Designing a nanobody against YbgF

How does a binder grip a helical surface where nonpolar side chains lie among charged ones? It has to cover the oily patches while leaving each nearby charge a partner or access to water. That is the problem posed by this site on the Tol-pal system protein YbgF from a Gemmatimonadota bacterium.

The target sequence, possibly one domain of the protein: MDTSRGGAGVPVGPSGNPAGPGPEQMYDLAYQQYRASRYGTARLGFREFLRLFPTNERAPDALYFIGESLAGENADSAAAVYQQVVKTYPTSPRAPAALYKLGFLAEQRGNKAGARTYYARVIADYPRAPEANLARDKLQRLGR

The starting nanobody: EVQLVESGGGLVQAGGSLRLSCVASGIDISNRIMAWYRQPPGNERDWVATISSDGTSYADSVKGRFTVSRDNAKNTLYLQMNSLEPEDTATYYCWDFRDSIWGQGTLVTVSS

This is the structural model for those sequences.
């Protein structure tokens, strides 16, 4: 019997789950909306996932893709979400990705000093992550 | 479902050449940040090359010998490896930054 709070990957009971799809199905539905560029719908789905399954292994991914869903519409909101990923899930593979995206957003907004600071943080805090190599390349291209 | 599938690995003599392919499905690789990594036997995964809209970059150990490229029509990332050395023996992985996806790898063995 599955004793996990917030549900596991397999539905339990005669109706499946008490109020709707389990965490895997709910995450996948939101991700499908994100892939289809339906960013508003995707954000609603990921926020509901996080509300129902806040300790699920995909929680860092869900929060990260809320940031990705905002990046083209509202850079300030996207940055706030990326900062939340780094603060809330510092050991997740999404943390170096979010930190890199903060650097990228700062760069796109003309804030070269801020971008360099974020990229340097990727390297310092996540030296073995793939994003550290991207950050090193960015720092080289931006100059010292 | 989003997948990256590497192929083209195998046994090659030192000084030889090999081209690796990474076929993507479920995503469009155009203008994405993508990279090749390799994991030598008994070692950690090391960066090899990156391709992005800003161009390409290479680890010092492979500069001048390896070339990363992509064919958007085939949705495929390539790694052309020339002048192979025994130290290039590793499992090679492709990686996509946007979705943070790794392939399962393809083994390259370079013999003396």
């Amino acid at each position: 019997m599955d004793t996990s709070r917030g549900g596991a990957g397999v539905p339990v009971g005669p109706s499946g789950n008490p109020a709707g799809p389990g965490p895997e199905q709910m995450y996948d539905l939101a991700y499908q909306q994100y892939r289809a560029s339906r960013y508003g719908t995707a954000r609603l789905g990921f926020r509901e996932f996080l509300r129902l399954f806040p300790t699920n292994e995909r929680a860092p991914d869900a929060l990260y893709f809320i940031g990705e869903s905002l990046a083209g519409e509202n850079a300030d909101s996207a940055a706030a979400v990326y900062q939340q990923v780094v603060k809330t899930y510092p050991t997740s593979p999404r943390a170096p990705a979010a930190l890199y995206k903060l650097g990228f957003l700062a760069e796109q907004r003309g804030n070269k000093a801020g971008a360099r600071t974020y990229y340097a943080r990727v390297i310092a805090d996540y030296p073995r992550a793939p994003e550290a190599n991207l950050a090193r390349d960015k720092l080289q291209r931006l100059g010292r | 479902e989003v997948q990256l599938v590497e192929s083209g690995g195998g046994l090659v003599q030192a000084g030889g050449s090999l081209r690796l392919s990474c076929v993507a499905s479920g995503i469009d690789i155009s203008n994405r940040i993508m990279a090749w990594y390799r994991q030598p036997p008994g070692n950690e995964r090391d960066w090899v090359a990156t391709i992005s809209s800003d161009g390409t970059s290479y680890a010092d150990s492979v500069k001048g010998r390896f070339t990363v490229s992509r064919d958007n029509a085939k949705n495929t990332l390539y790694l052309q490896m020339n002048s192979l050395e025994p130290e290039d023996t590793a499992t090679y992985y492709c990686w996509d930054f946007r979705d943070s996806i790794w392939g399962q790898g393809t083994l390259v063995t370079v013999s003396s």

All structures and binding outcomes here are computational estimates, and none has been measured. Residues are numbered sequentially along each chain, not by an antibody scheme, and mutations are always in the binder.

At the start, the binder's CDR3 loop lays Trp95 against the target's Pro130, Glu131 and Leu134, and Phe97 against the target's Ala97, Tyr100, Lys101, Glu131 and Leu134. Binder Glu44 and Asp54 form salt bridges with target Arg128 and Lys138, respectively.

What happens with T56S in CDR2 and R98Q in CDR3? The candidate outperforms the start in silico. Binder Thr56 only grazes target Arg141, whereas Ser56 makes a backbone hydrogen bond to it. Binder Gln98 replaces arginine's glancing contacts with a hydrogen bond to target Tyr34 and a backbone hydrogen bond to Arg94. Binder Ser57 also gains hydrogen bonds to target Asp137 and Arg141, and binder Thr50 settles against target Leu134. Better polar pairing may explain the gain, though neither mutation is isolated. Both are carried forward.

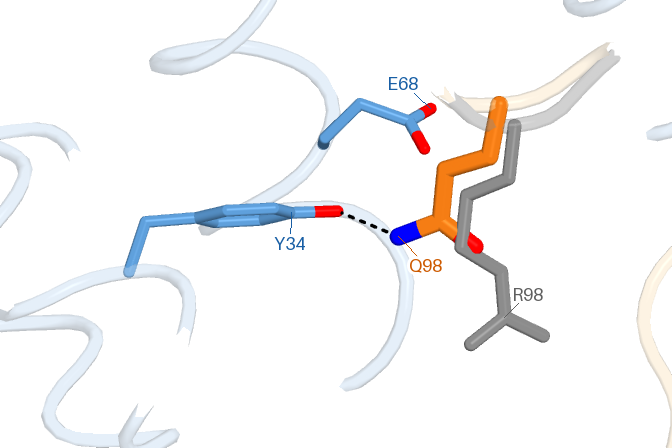
R98Q near target Tyr34 and Glu68, with the old side chain gray, the new one orange and target residues blue. Throughout, dashed lines are the polar contacts of just the one model drawn; the discussion ignores those that don't recur across predictions.

How do G26N and I33M in CDR1 fare alongside S57Q? Predicted affinity decreases sharply. In the best design so far, binder Gly26 makes a backbone hydrogen bond to target Arg35, and binder Ile33 rests on target Leu134. The candidate has no reliable modelled placement, so contacts cannot identify the cause.

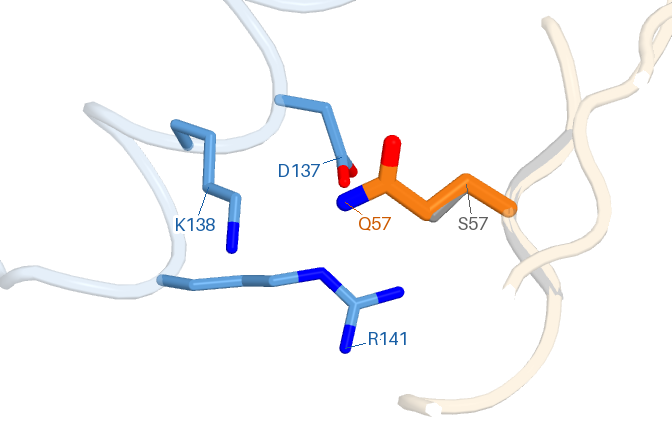
S57Q laid onto the earlier design's pose, near target Asp137, Lys138 and Arg141.

What about S57W alone? It comes out far behind in the prediction, and its position on the target is uncertain. A bulky indole probably cannot reproduce the small serine's hydrogen bonds to target Asp137 and Arg141.

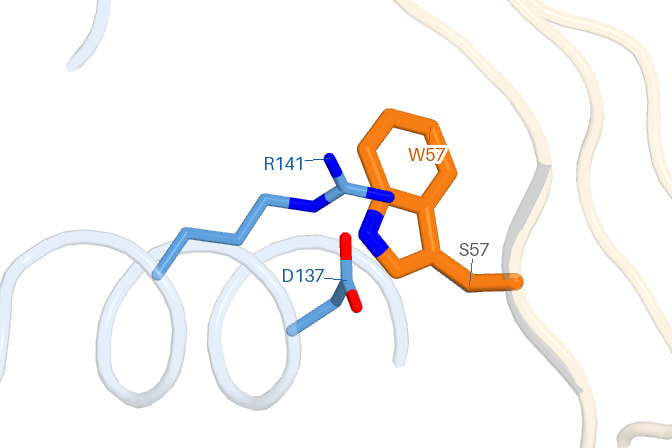
S57W laid onto the earlier design's pose, near target Asp137 and Arg141.

What do Q98R and S100D do in CDR3? They are predicted to diminish binding greatly, and no dependable complex emerges. The binder gives up the glutamine that bonds to target Tyr34 and adds a charge where its Ser100 brushes target Arg94. Either change could be responsible.

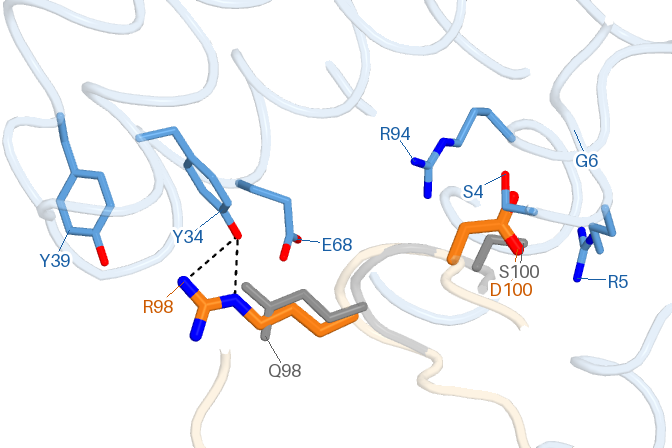
Q98R and S100D, with target residues including Tyr34, Tyr39, Glu68 and Arg94.

How does a candidate with I33V, S56E and S57A compare? It underperforms badly in silico. Binder Val33 still sits against target Leu134, but binder Glu56 and Ala57 merely skim target Arg141 and Asp137, where the serines form hydrogen bonds. Binder Gln98 also loses its backbone bond to target Arg94. These polar losses plausibly outweigh new packing between binder Asp54 and target Arg141.

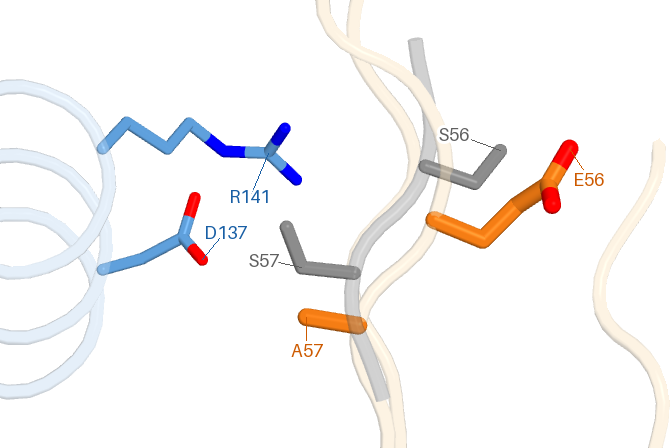
S57A and S56E beside target Asp137 and Arg141.

What is the effect of F97G? It is predicted to be very harmful. The binder's phenyl ring lies between target Ala97, Tyr100, Lys101, Glu131 and Leu134, while glycine keeps no lasting contact and presumably leaves a gap. The salt bridge from binder Asp54 to target Lys138 disappears too, and binder Asp99 approaches the like charge of target Glu68.

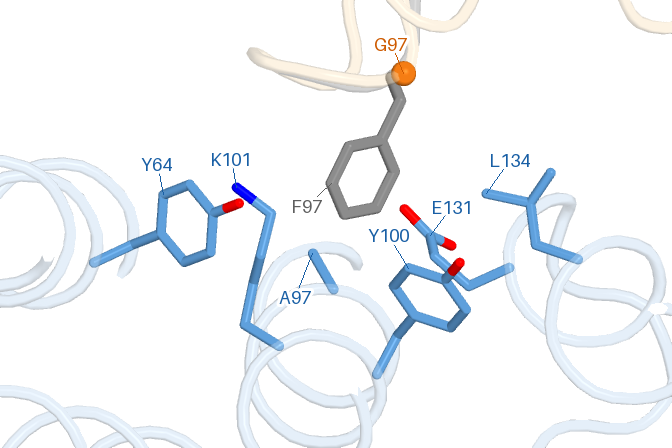
F97G among target Tyr64, Ala97, Tyr100, Lys101, Glu131 and Leu134.

And F97Y at the same position? This also falls far behind in the prediction, with no trustworthy placement. Tyrosine keeps the ring and adds a hydroxyl, which may find neither room nor a partner. Together with the glycine result, this suggests a close fit around phenylalanine.

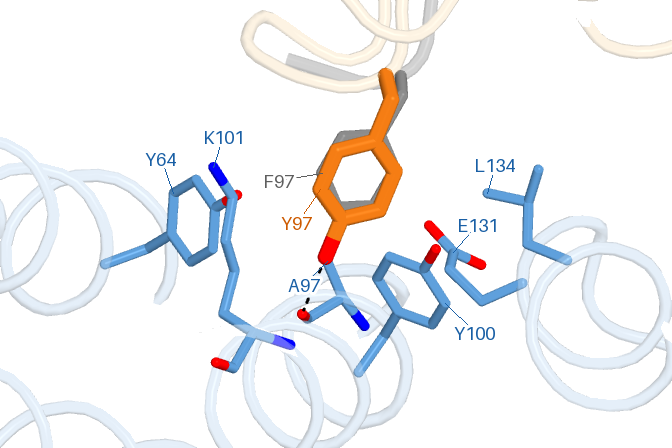
F97Y among target Tyr64, Ala97, Tyr100, Lys101, Glu131 and Leu134.

What follows from pairing S57N with Q98R? Predicted affinity drops steeply. Both mutations replace hydrogen-bonding residues, one facing target Asp137 and Arg141, the other target Tyr34 and Arg94. The modelled complex is too uncertain to show which matters more.

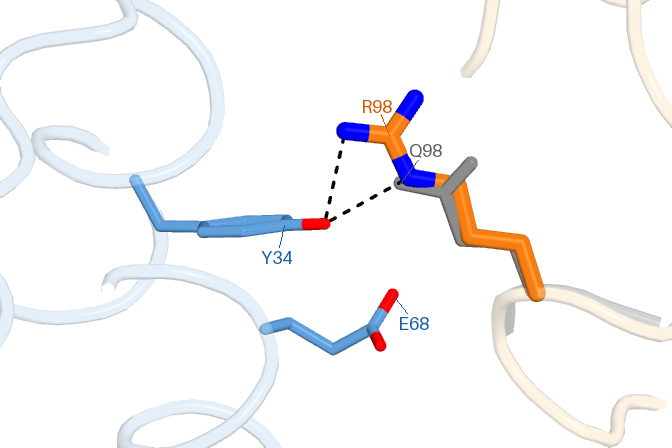
Q98R near target Tyr34 and Glu68.

How about S57T, F97Y and S100P together? The candidate strongly underperforms in silico and finds no convincing binding arrangement. F97Y could be enough, given its result alone, although proline may also constrain CDR3 near target Arg94.

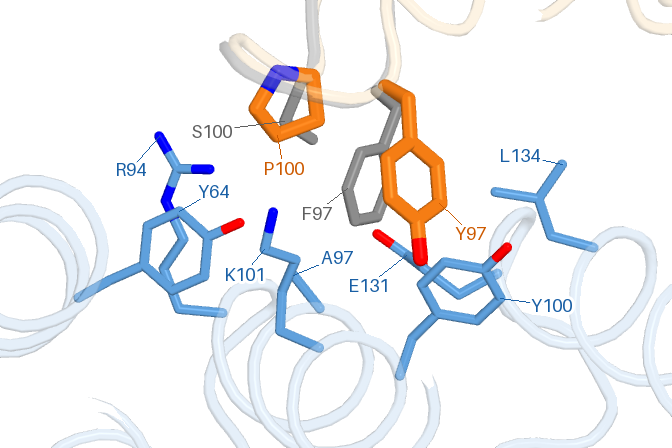
F97Y and S100P laid onto the earlier design's pose, with target residues including Arg94, Tyr100 and Leu134.

What does I27L do in CDR1? It is predicted to diminish binding markedly. Either side chain only grazes target Arg35, but hydrogen bonds vanish elsewhere: from binder Ser57, Gln98 and Asp99 to target Arg141, Arg94 and Tyr31, respectively. Binder Arg32 also comes close to the like-charged target Arg35. Despite some new contacts, the altered branching seems to shift the fit unfavorably in this setting.

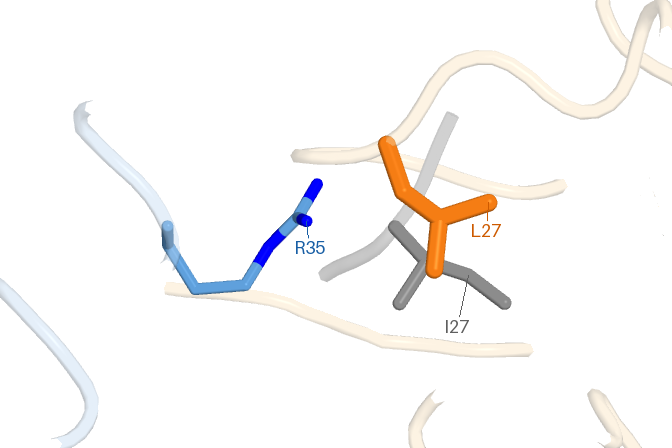
I27L beside target Arg35.

What if I33L, S56Y and D99Q change all three loops at once? The result is a large decrease in predicted affinity. The original residues pack against target Leu134 and hydrogen-bond to target Arg141 and Tyr31, respectively. Without a reliable structure for the candidate, the loss cannot be assigned.

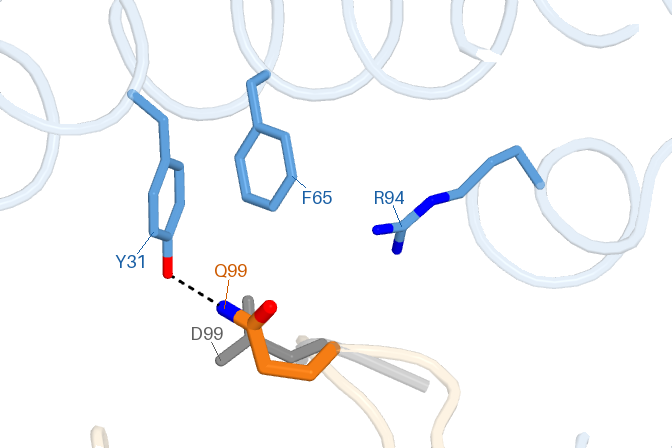
D99Q near target Tyr31, Phe65 and Arg94.

How does W95F fare? It comes out far behind in the prediction and cannot be placed with confidence. Binder Trp95 spreads across target Pro130, Glu131 and Leu134, and a smaller ring probably covers too little of that surface.

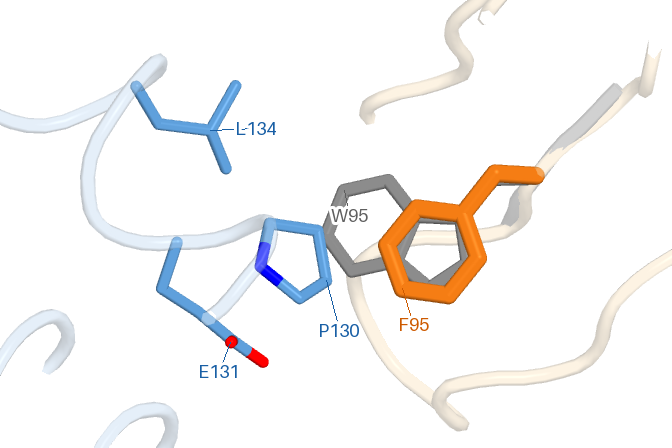
W95F laid onto the earlier design's pose, near target Pro130, Glu131 and Leu134.

What about S57T by itself? It is predicted to be harmless, ranking about level, and is not adopted. Threonine makes only light contact with target Asp137 and Arg141, and binder Thr50 leaves target Leu134. The serine's hydrogen bonds therefore appear dispensable, a reason for caution in blaming earlier losses on them.

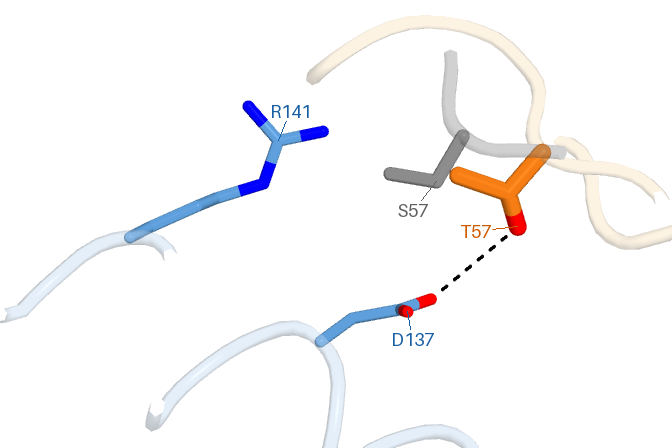
S57T beside target Asp137 and Arg141.

What comes of combining I33M, F97Y and D99P? The set is predicted to be very harmful, leaving no credible placement. F97Y is again a suspect, but proline also removes the carboxylate facing target Tyr31, and methionine changes the shape presented to target Leu134.

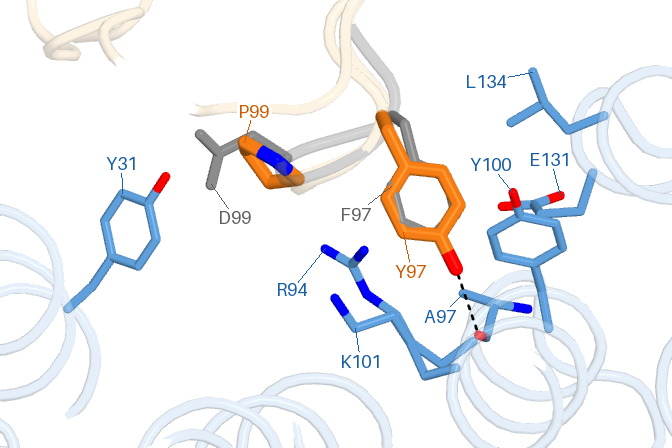
F97Y and D99P, with target residues including Tyr31, Arg94, Tyr100 and Leu134.

What happens with R32N in CDR1? It is predicted to boost binding and is carried forward. Neither residue holds a steady contact with the target. Binder Val2 gains packing against target Tyr31, while binder Tyr37 and Ser57 lose hydrogen bonds to target Pro130 and Asp137, and binder Thr50 leaves target Leu134. These contacts do not explain the gain. One possibility is that removing a positive charge eases repulsion from target Arg35.

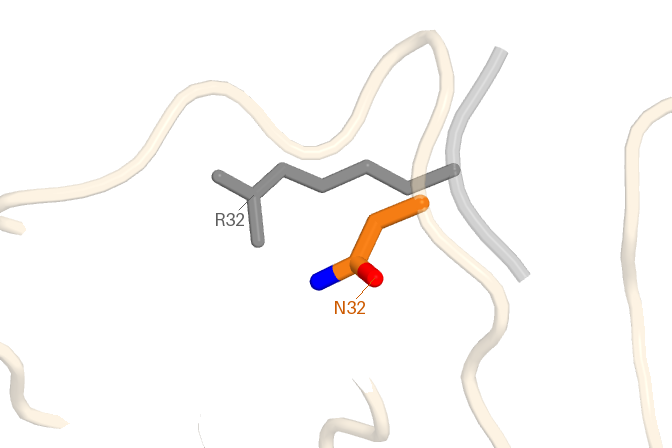
R32N, with no target residue close enough to be drawn.

How does S57N behave on this background? Predicted affinity stays about the same, so serine remains. Binder Ser57 now only brushes target Asp137, and asparagine forms a hydrogen bond to it. An exposed bond may add little because it replaces bonds to water.

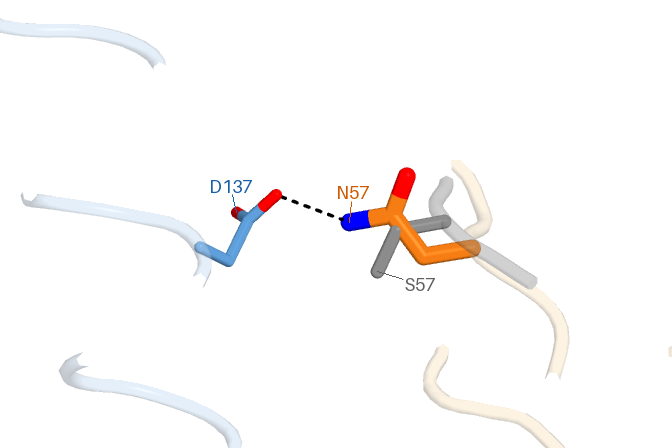
S57N beside target Asp137.

What do G26A and W95I do together? They underperform by a wide margin in silico, with no dependable complex. Isoleucine removes the broad ring over target Pro130, Glu131 and Leu134, echoing W95F. Alanine might also disturb the binder backbone that bonds to target Arg35, so the blame may be shared.

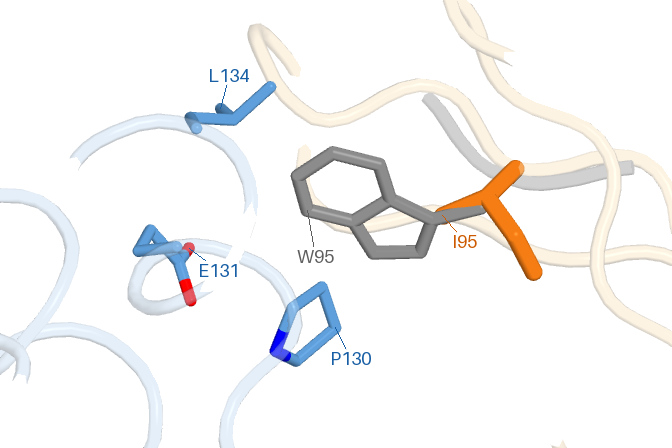
W95I laid onto the earlier design's pose, near target Pro130, Glu131 and Leu134.

How do I27L, D28S and S56T compare with the best design so far? They come out ahead in the prediction and are kept. Binder Leu27 only skims target Arg35, and binder position 28 has no steady contact before or after. Binder Thr56 makes a backbone hydrogen bond to target Arg141, which Ser56 has by now lost, and binder Ile33 gains packing against target Tyr100. No single mutation can take the credit. Since I27L alone is predicted to be harmful on the earlier background, its effect may depend on its neighbors.

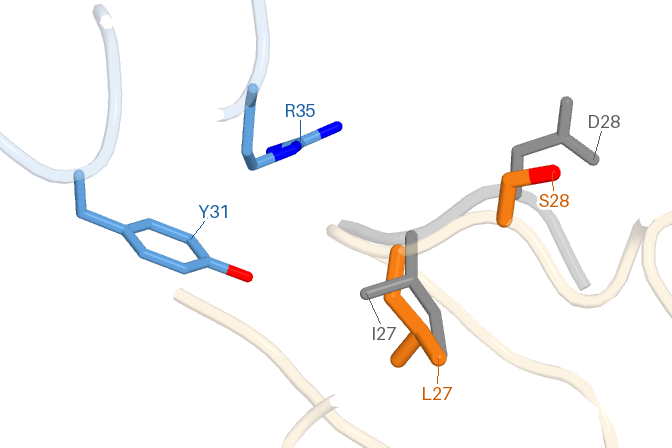
I27L and D28S near target Tyr31 and Arg35.

This candidate is the best overall, far ahead of the start in the prediction and with a confidently modelled interface. It carries I27L, D28S, R32N and R98Q, with position 56 back at threonine.

Its sequence: EVQLVESGGGLVQAGGSLRLSCVASGLSISNNIMAWYRQPPGNERDWVATISSDGTSYADSVKGRFTVSRDNAKNTLYLQMNSLEPEDTATYYCWDFQDSIWGQGTLVTVSS

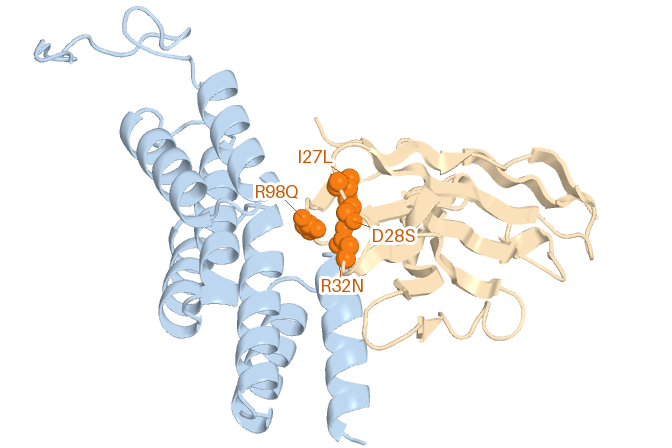
The whole final complex, with the target pale blue, the binder pale orange and side chains that differ from the start as orange spheres.

So what does this target want from a binder? The predictions favor a closely fitted aromatic core: binder Trp95 over target Pro130, Glu131 and Leu134, and binder Phe97 against target Ala97, Tyr100 and Lys101 as well. Binder Ile33 extends this packing, while framework residues Tyr37, Trp47 and Trp102 cover target Pro130 and Asn133.

Around the core, the favored design pairs acidic Glu44 and Asp54 with target Arg128 and Lys138. Its Gly26, Thr56, Gln98 and Asp99 hydrogen-bond to target Arg35, Arg141, Arg94 and Tyr31, respectively, although none of these positions is tested alone. The predictions also prefer neutral asparagine to arginine at binder position 32 and accept a small polar side chain at 57. They disfavor tryptophan at 57, a smaller residue at 95, and either removing the ring or adding a hydroxyl at 97.